Tuning a nanobody against a PqqD family protein

The starting design is a 121-residue nanobody (VHH) that sits against the strands and adjoining loops of its target, a PqqD family protein from Alphaproteobacteria. The structures here are computed, and every effect on binding comes from a calculated interface score rather than an experiment.

Target sequence: MVTIDTVLVRTDHCLVSEIDNELVMMDVQSGHYFTLDAIGNNIWNRLEQPVRVGDLCVILEQAYAAPLDVITADVLRLLDSMAGEGLVKVAA

Starting nanobody: QVQLQESGGGLVQAGGSLRLSCAASGRTLRILFAGWFRQAPGKEREFVAAINASGSQINYADSVKGRFTISRDNAKNTVYLQMNSLKPEDTAVYYCAAVVQEEGGVINIYWGQGTQVTVSS

Modelled complex:
Amino acid sequence: MVTIDTVLVRTDHCLVSEIDNELVMMDVQSGHYFTLDAIGNNIWNRLEQPVRVGDLCVILEQAYAAPLDVITADVLRLLDSMAGEGLVKVAA
Amino acid sequence: QVQLQESGGGLVQAGGSLRLSCAASGRTLRILFAGWFRQAPGKEREFVAAINASGSQINYADSVKGRFTISRDNAKNTVYLQMNSLKPEDTAVYYCAAVVQEEGGVINIYWGQGTQVTVSS
Repeated sequence: MVTIDTVLVRTDHCLVSEIDNELVMMDVQSGHYFTLDAIGNNIWNRLEQPVRVGDLCVILEQAYAAPLDVITADVLRLLDSMAGEGLVKVAA
Repeated sequence: QVQLQESGGGLVQAGGSLRLSCAASGRTLRILFAGWFRQAPGKEREFVAAINASGSQINYADSVKGRFTISRDNAKNTVYLQMNSLKPEDTAVYYCAAVVQEEGGVINIYWGQGTQVTVSS
């Protein structure tokens, strides 16, 4: 389970294609595909390098007009989903 | 609504080359991802190569790096796999898979029926 103290980085085995402002992603090992909306796309880009989830949430609060506790709940839910799909991994 | 048609398979001597093609027909607006997978008798299907819509991202299985090249021709909705320096262990049925954006904006994945590649020593 992802927490605010978890450090995550995106995996390197996904290919990405854009449709409008959203991403379609494919895991090359499985052939499964996923979509991310504009906010998920922003998060994906910020995970190019390891980032602490709590720090990510503070950055996103500044980018979007929403309270930090709402941002944090949504980000944790999304990152748990992405981790379950193998899109992100825990960094040391 | 979308069909993938592989071609180019066959029998070839070790060290030889083959070029596989995968053409998408039907209600395809564009191919978002395309890839090649292969399955040898008694083995699980394995990833070979994949390419994204722009061609800016390409990934190869370690076993084929430097020997195989994936490419695409978006005007023809066709994806290619150039296979050089073929080895007997490359013998398999090769499957094309594509994630396509269809008319109406629907995104689906399709698989071809496969084409046999046999590499003799």

Numbering runs sequentially along each chain, not by an antibody scheme. In the binder's CDR1, F33 lies on a largely hydrophobic patch formed by target L15, V16, S17, V24, M25 and M26, while L32 meets target I19 and V24. The backbones of binder L32 and A53 hydrogen-bond to target S17, and CDR2 residues N52 and Q57 bond to the backbone of target V16. Binder F47 and N59 touch target V28. From CDR3, V99, I107 and I109 gather around target Y33, and Q101 reaches target I19.

Each design is made from, and compared with, the best so far, called the incumbent.

What happens with L32A and F33Y in CDR1, plus A53I in CDR2?

Prediction: The combination is damaging, and the starting design stays. No reliable pose emerges, so the new contacts are unknown. All three original residues touch target S17, and the loss cannot be assigned to any one change.

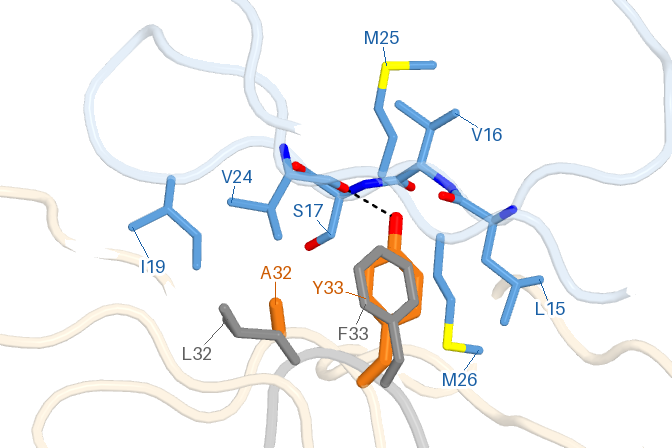
F33Y and L32A beside target L15, S17, I19 and V24, with old side chains in gray, new ones in orange and target residues in blue. Throughout, dashed lines are the polar contacts of just the one model drawn; a bond that most other predictions lack is treated as absent in the text.

How does F33K fare alone?

Prediction: It is inferior by the score. The variant cannot be placed with confidence, but lysine plausibly suffers from bringing a charge to where the ring lay on target L15, V24 and M26.

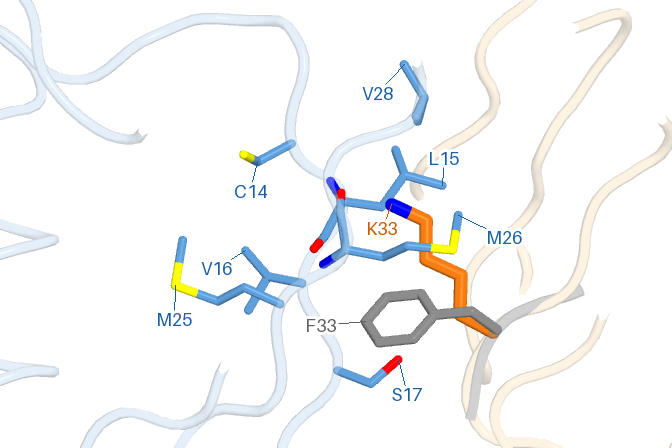
F33K laid onto the incumbent's pose, near target L15, V16 and M26.

What about R30G in CDR1 with I51F in CDR2?

Prediction: The pair is tolerated, with no clear gain, so the incumbent remains. Glycine gives up a marginal contact with target E18, and phenylalanine only grazes target L15, as isoleucine did. Both positions appear peripheral in this pose.

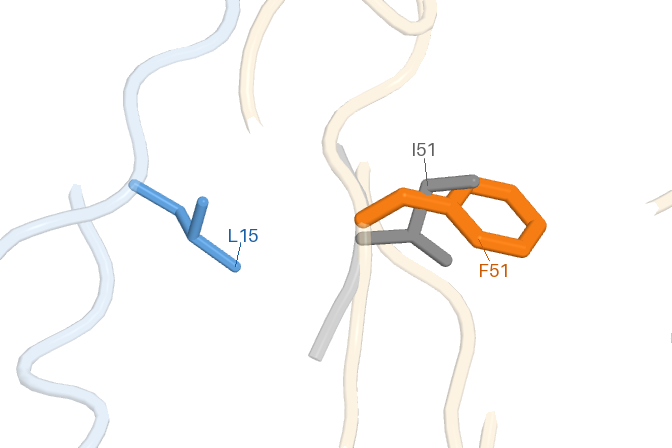
I51F next to target L15.

Does one change in each CDR, R30E, A53S and I109L, make a difference?

Prediction: The design scores about level and is not kept. Serine retains the backbone hydrogen bond to target S17 and adds one from its side chain, while leucine only brushes target Y33, where isoleucine sat snugly. Glutamate finds no lasting partner. A gain and a loss may be cancelling.

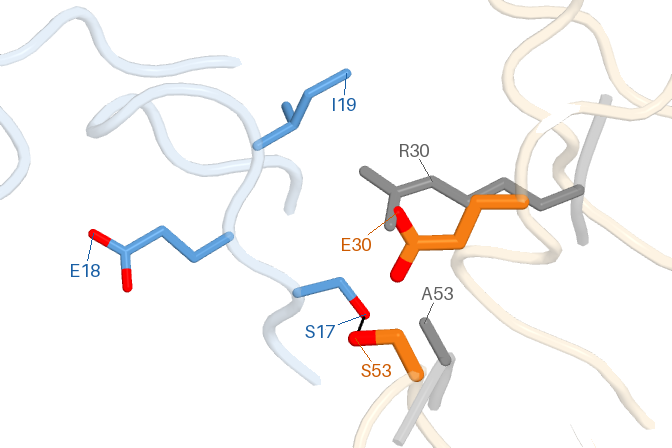
A53S and R30E with target S17, E18 and I19.

What does A50M do in CDR2?

Prediction: It is advantageous, and this design becomes the incumbent. Alanine scarcely reaches target L15, M26 and V28, whereas the long, flexible methionine rests against them, probably filling hydrophobic space. The surroundings adjust too: binder R30 gains a salt bridge to target D20, V99 moves from target Y33 to M26, and I107 gains target V24 while losing its backbone bond to target Y33.

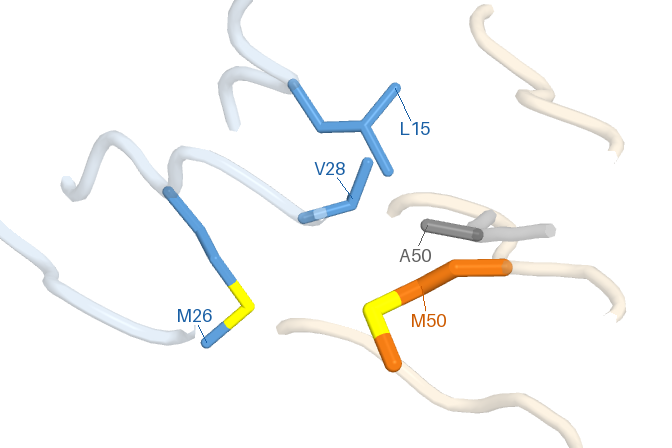
A50M among target L15, M26 and V28.

How do two tyrosines fare, Q57Y in CDR2 and I107Y in CDR3?

Prediction: They are severely damaging, and no dependable pose results. In the incumbent, Q57 hydrogen-bonds to the backbone of target C14 and V16, and I107 lies against target V24 and Y33. A bulky ring could disrupt either arrangement.

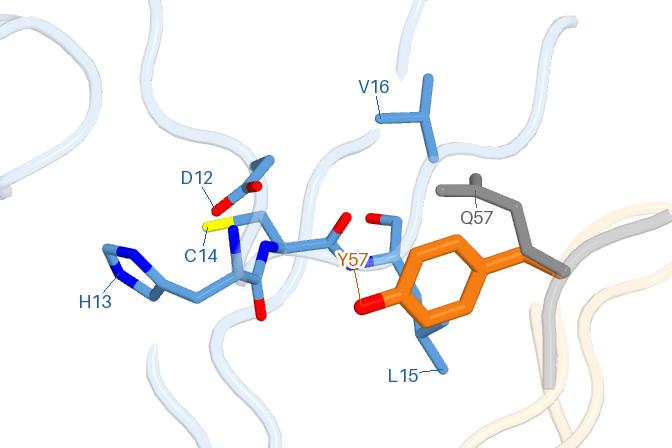
Q57Y laid onto the incumbent's pose, beside target C14, L15 and V16.

What follows from R30N and F33K in CDR1, with N59M in CDR2?

Prediction: The design is far inferior by the score. Its placement is uncertain, but it removes the arginine that pairs with target D20 and again puts lysine at the hydrophobic patch. Any effect of methionine near target L15 and V28 cannot be separated out.

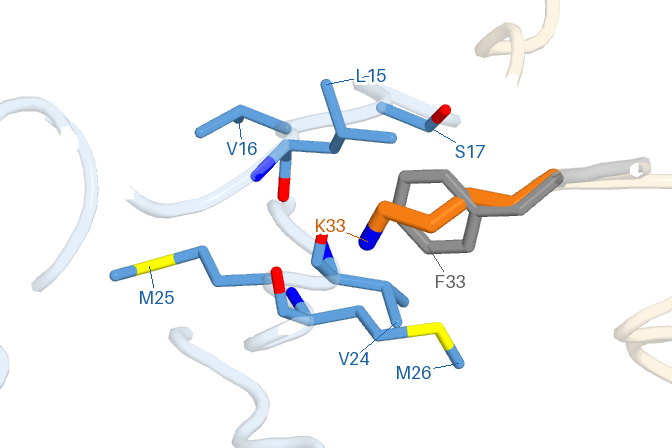
F33K overlaid on the incumbent's pose, with target L15, V24 and M26.

And if R30N is paired with F33T?

Prediction: This too is strongly damaging, with no trustworthy pose. Threonine is small and partly polar, so it probably covers target L15, V24 and M26 poorly. Losing the salt bridge to target D20 may add to the cost.

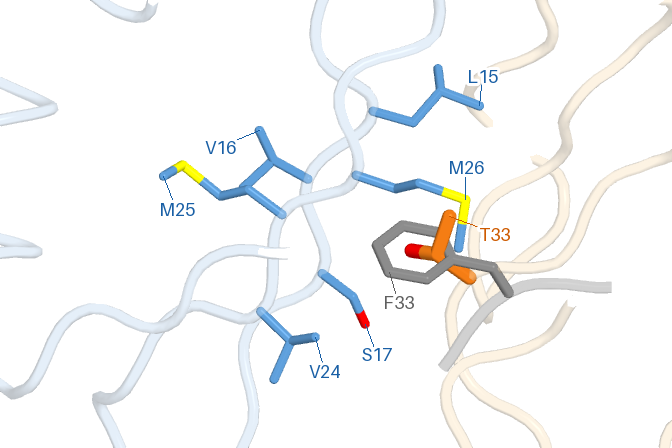
F33T facing target L15, V24 and M26.

What comes of Q57D and N59I, both in CDR2?

Prediction: They are tolerated, but do not displace the incumbent. Aspartate still touches target L15, yet lacks glutamine's hydrogen bonds to the backbone of target C14 and V16. Isoleucine keeps target L15 and V28 and extends to H13 and C14, so wider packing may offset the missing bonds.

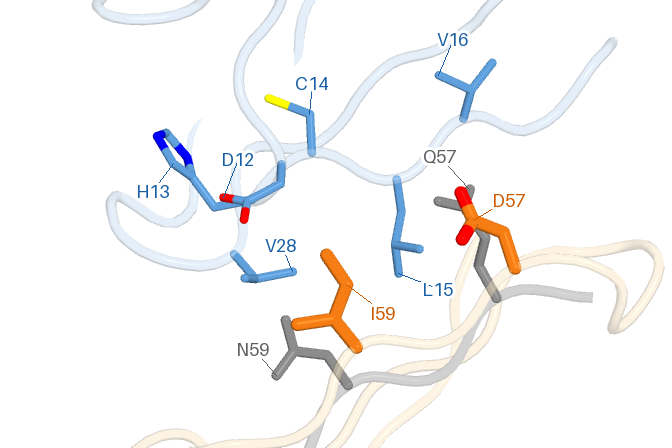
N59I and Q57D along target H13, C14, L15, V16 and V28.

What is the effect of N52G in CDR2?

Prediction: By the score, it is inferior. Asparagine hydrogen-bonds to the backbone of target V16, and glycine has no side chain to do so. The new pose is unresolved, but the lost bond or a looser loop would be a reasonable explanation.

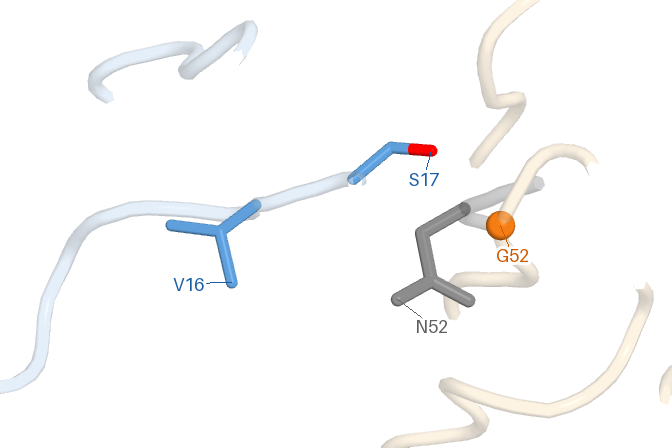
N52G beside target V16 and S17.

How does F33V in CDR1 compare?

Prediction: It is damaging. Valine holds on to target M26 but loses L15, V16, S17 and V24, and binder L32 no longer packs against target S17. New CDR3 contacts do not make up the difference. Valine is hydrophobic, but apparently too short to span the patch.

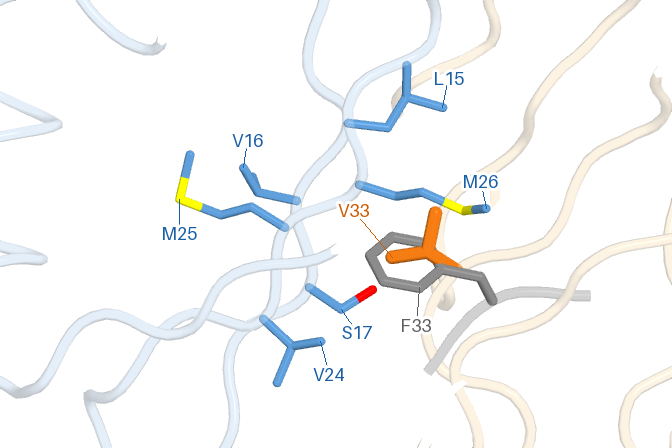
F33V with target L15, V16, V24 and M26.

What about F33Y in CDR1 together with Q57M in CDR2?

Prediction: The score places this design far below the incumbent, and no clear pose is found. Tyrosine may bury a hydroxyl in the hydrophobic patch, and methionine cannot reproduce glutamine's bonds to the target backbone. Either or both could be responsible.

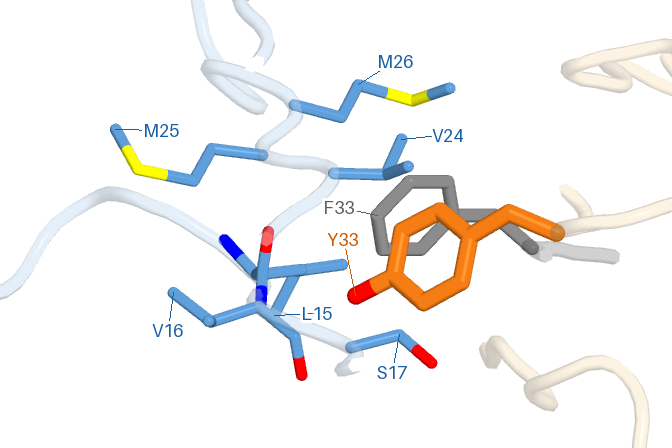
F33Y near target L15, S17, V24 and M26.

Where do F33L in CDR1 and I107T in CDR3 lead?

Prediction: The pair is damaging. Leucine covers everything phenylalanine did and adds target M25, but threonine loses target V24 and only skims Y33. The bonds from binder R30 to target D20 and from binder Q57 to target C14 also disappear. The contacts suggest a cost outside binder position 33, although neither change is tested alone.

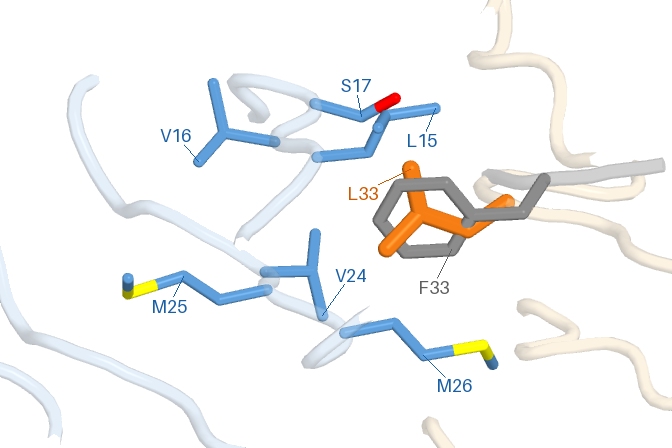
F33L against target L15, V24, M25 and M26.

What happens with F33I in CDR1 and I109Q in CDR3?

Prediction: This design is superior by the score and takes over as incumbent, with M50 retained. Isoleucine spans target L15, V16, V24, M25 and M26, letting go of S17. Binder I109 had no stable contact in the previous incumbent, whereas glutamine hydrogen-bonds to the backbone of target G31 and leans on target Y33. Framework F37 also meets target M26 and G31. These gains seem to outweigh the lost bonds to target D20 and C14, but the credit belongs to the pair.

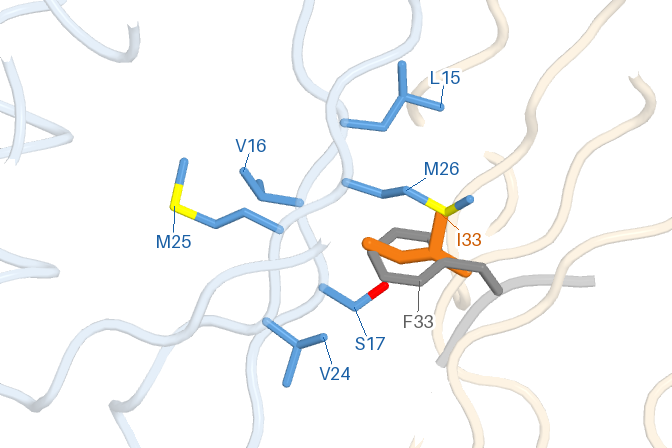
F33I against target L15, V16, V24, M25 and M26.

How do A53G and I58Q in CDR2 fare?

Prediction: They are heavily damaging. Glycine loses alanine's backbone hydrogen bond to target S17, perhaps because the loop becomes more flexible. Position 58 hardly touches target L15 before or after. Farther away, binder F37 slips off target M26 and binder I107 off target V24, suggesting a wider shift.

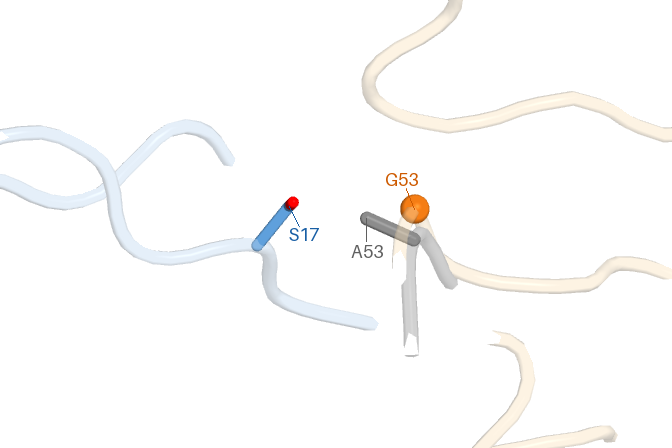
A53G next to target S17.

What do R30G in CDR1 and N52K in CDR2 bring?

Prediction: The result is far inferior by the score, and its pose cannot be settled. Binder R30 now only grazes target I19, while N52 touches target L15 and bonds to the V16 backbone. The lysine is therefore the likelier cause, in keeping with N52G.

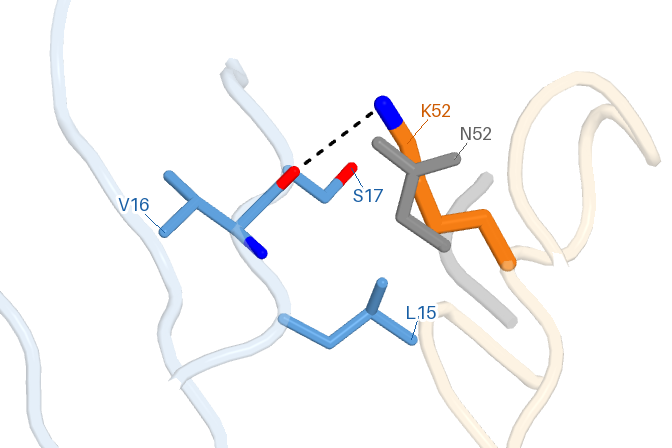
N52K beside target L15, V16 and S17.

What about A53E in CDR2 with Q101L in CDR3?

Prediction: The pair is advantageous, and both changes enter the incumbent. Glutamate keeps the backbone bond to target S17, while leucine gives up glutamine's faint contact with target I19. The contacts do not explain this gain.

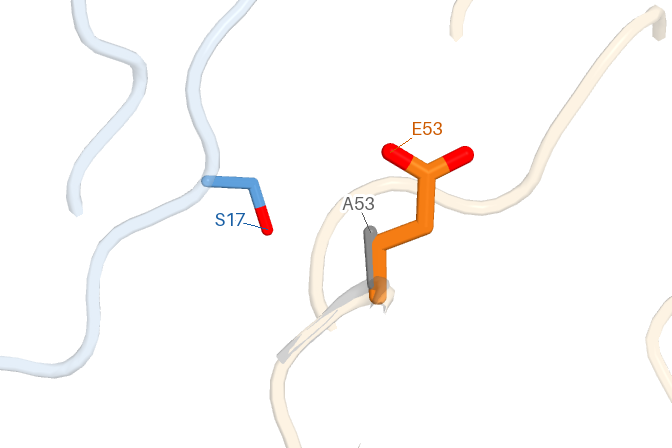
A53E next to target S17.

How does CDR2 respond to M50A, I51N and N59L?

Prediction: The set is tolerated, scoring about the same, and is not carried forward. Alanine keeps target L15 but releases M26 and V28, while leucine adds target L15 to the existing V28 contact. Position 51 remains marginal. Binder E53 also loses its bond to target S17, and N52 its packing against target L15.

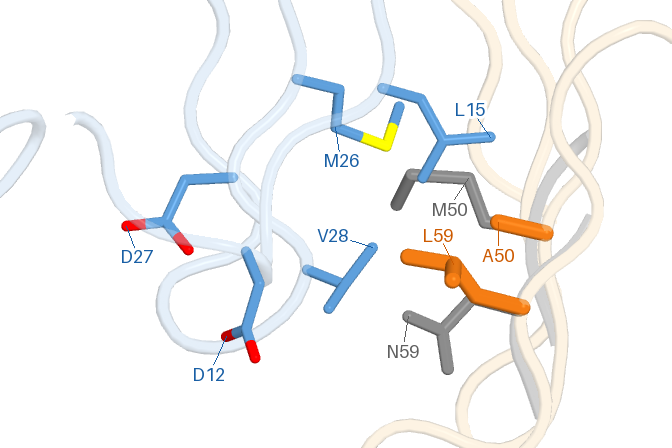
N59L and M50A near target L15, M26 and V28.

And if M50A and N59L come with Q109M in CDR3?

Prediction: The design is superior by the score and becomes the incumbent. Alanine again keeps only target L15, but leucine now reaches target H13, L15 and V28. Methionine trades glutamine's hydrogen bond for packing across target M26, G31 and Y33. This design differs from the preceding one both in having M109 and in keeping I51, so either may account for the advantage.

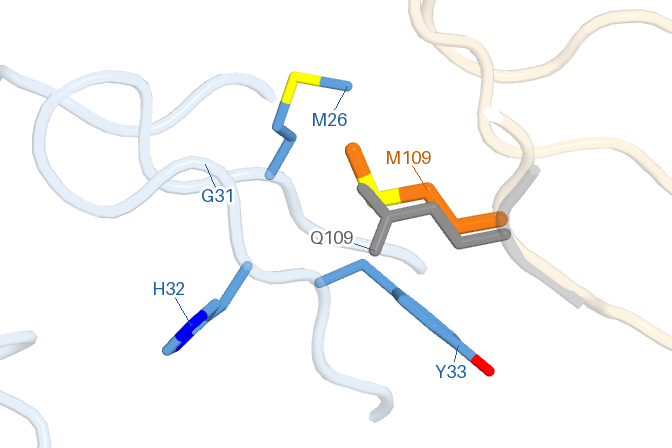
Q109M among target M26, G31, H32 and Y33.

That design is the best overall, far superior to the start by the score, and its interface is predicted with confidence. It carries F33I, A53E, N59L, Q101L and I109M, with position 50 back at alanine.

Final nanobody: QVQLQESGGGLVQAGGSLRLSCAASGRTLRILIAGWFRQAPGKEREFVAAINESGSQILYADSVKGRFTISRDNAKNTVYLQMNSLKPEDTAVYYCAAVVLEEGGVINMYWGQGTQVTVSS

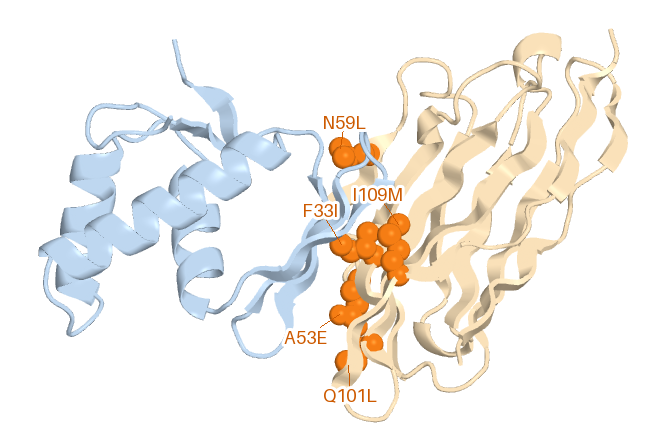
The final complex, with the target in pale blue, the binder in pale orange and side chains that differ from the start as orange spheres.

The predictions favor a binder that covers the target's hydrophobic strand surface while hydrogen-bonding along its edge. At binder position 33, they favor a nonpolar side chain that spans target L15, V24 and M26, as isoleucine and phenylalanine do. Leucine reaches as far, but appears only in an inferior pair. Target L15 and V28 suit hydrophobic cover from methionine at binder position 50 or leucine at 59. At position 109, the favored designs use a long, uncharged side chain, glutamine or methionine, to reach target G31 and Y33, while V99 and I107 cover target V24.

The polar contacts to preserve run from binder N52 to the backbone of target V16, and from the backbones of binder positions 32 and 53 to target S17. Binder Q57 adds bonds to the target backbone, though its replacement by aspartate is tolerated alongside N59I. The predictions argue against lysine or valine at binder position 33 and against removing N52. Less certainly, because these changes come with others, they also disfavor tyrosine or threonine at 33, glycine at 53, and tyrosine or threonine at 107.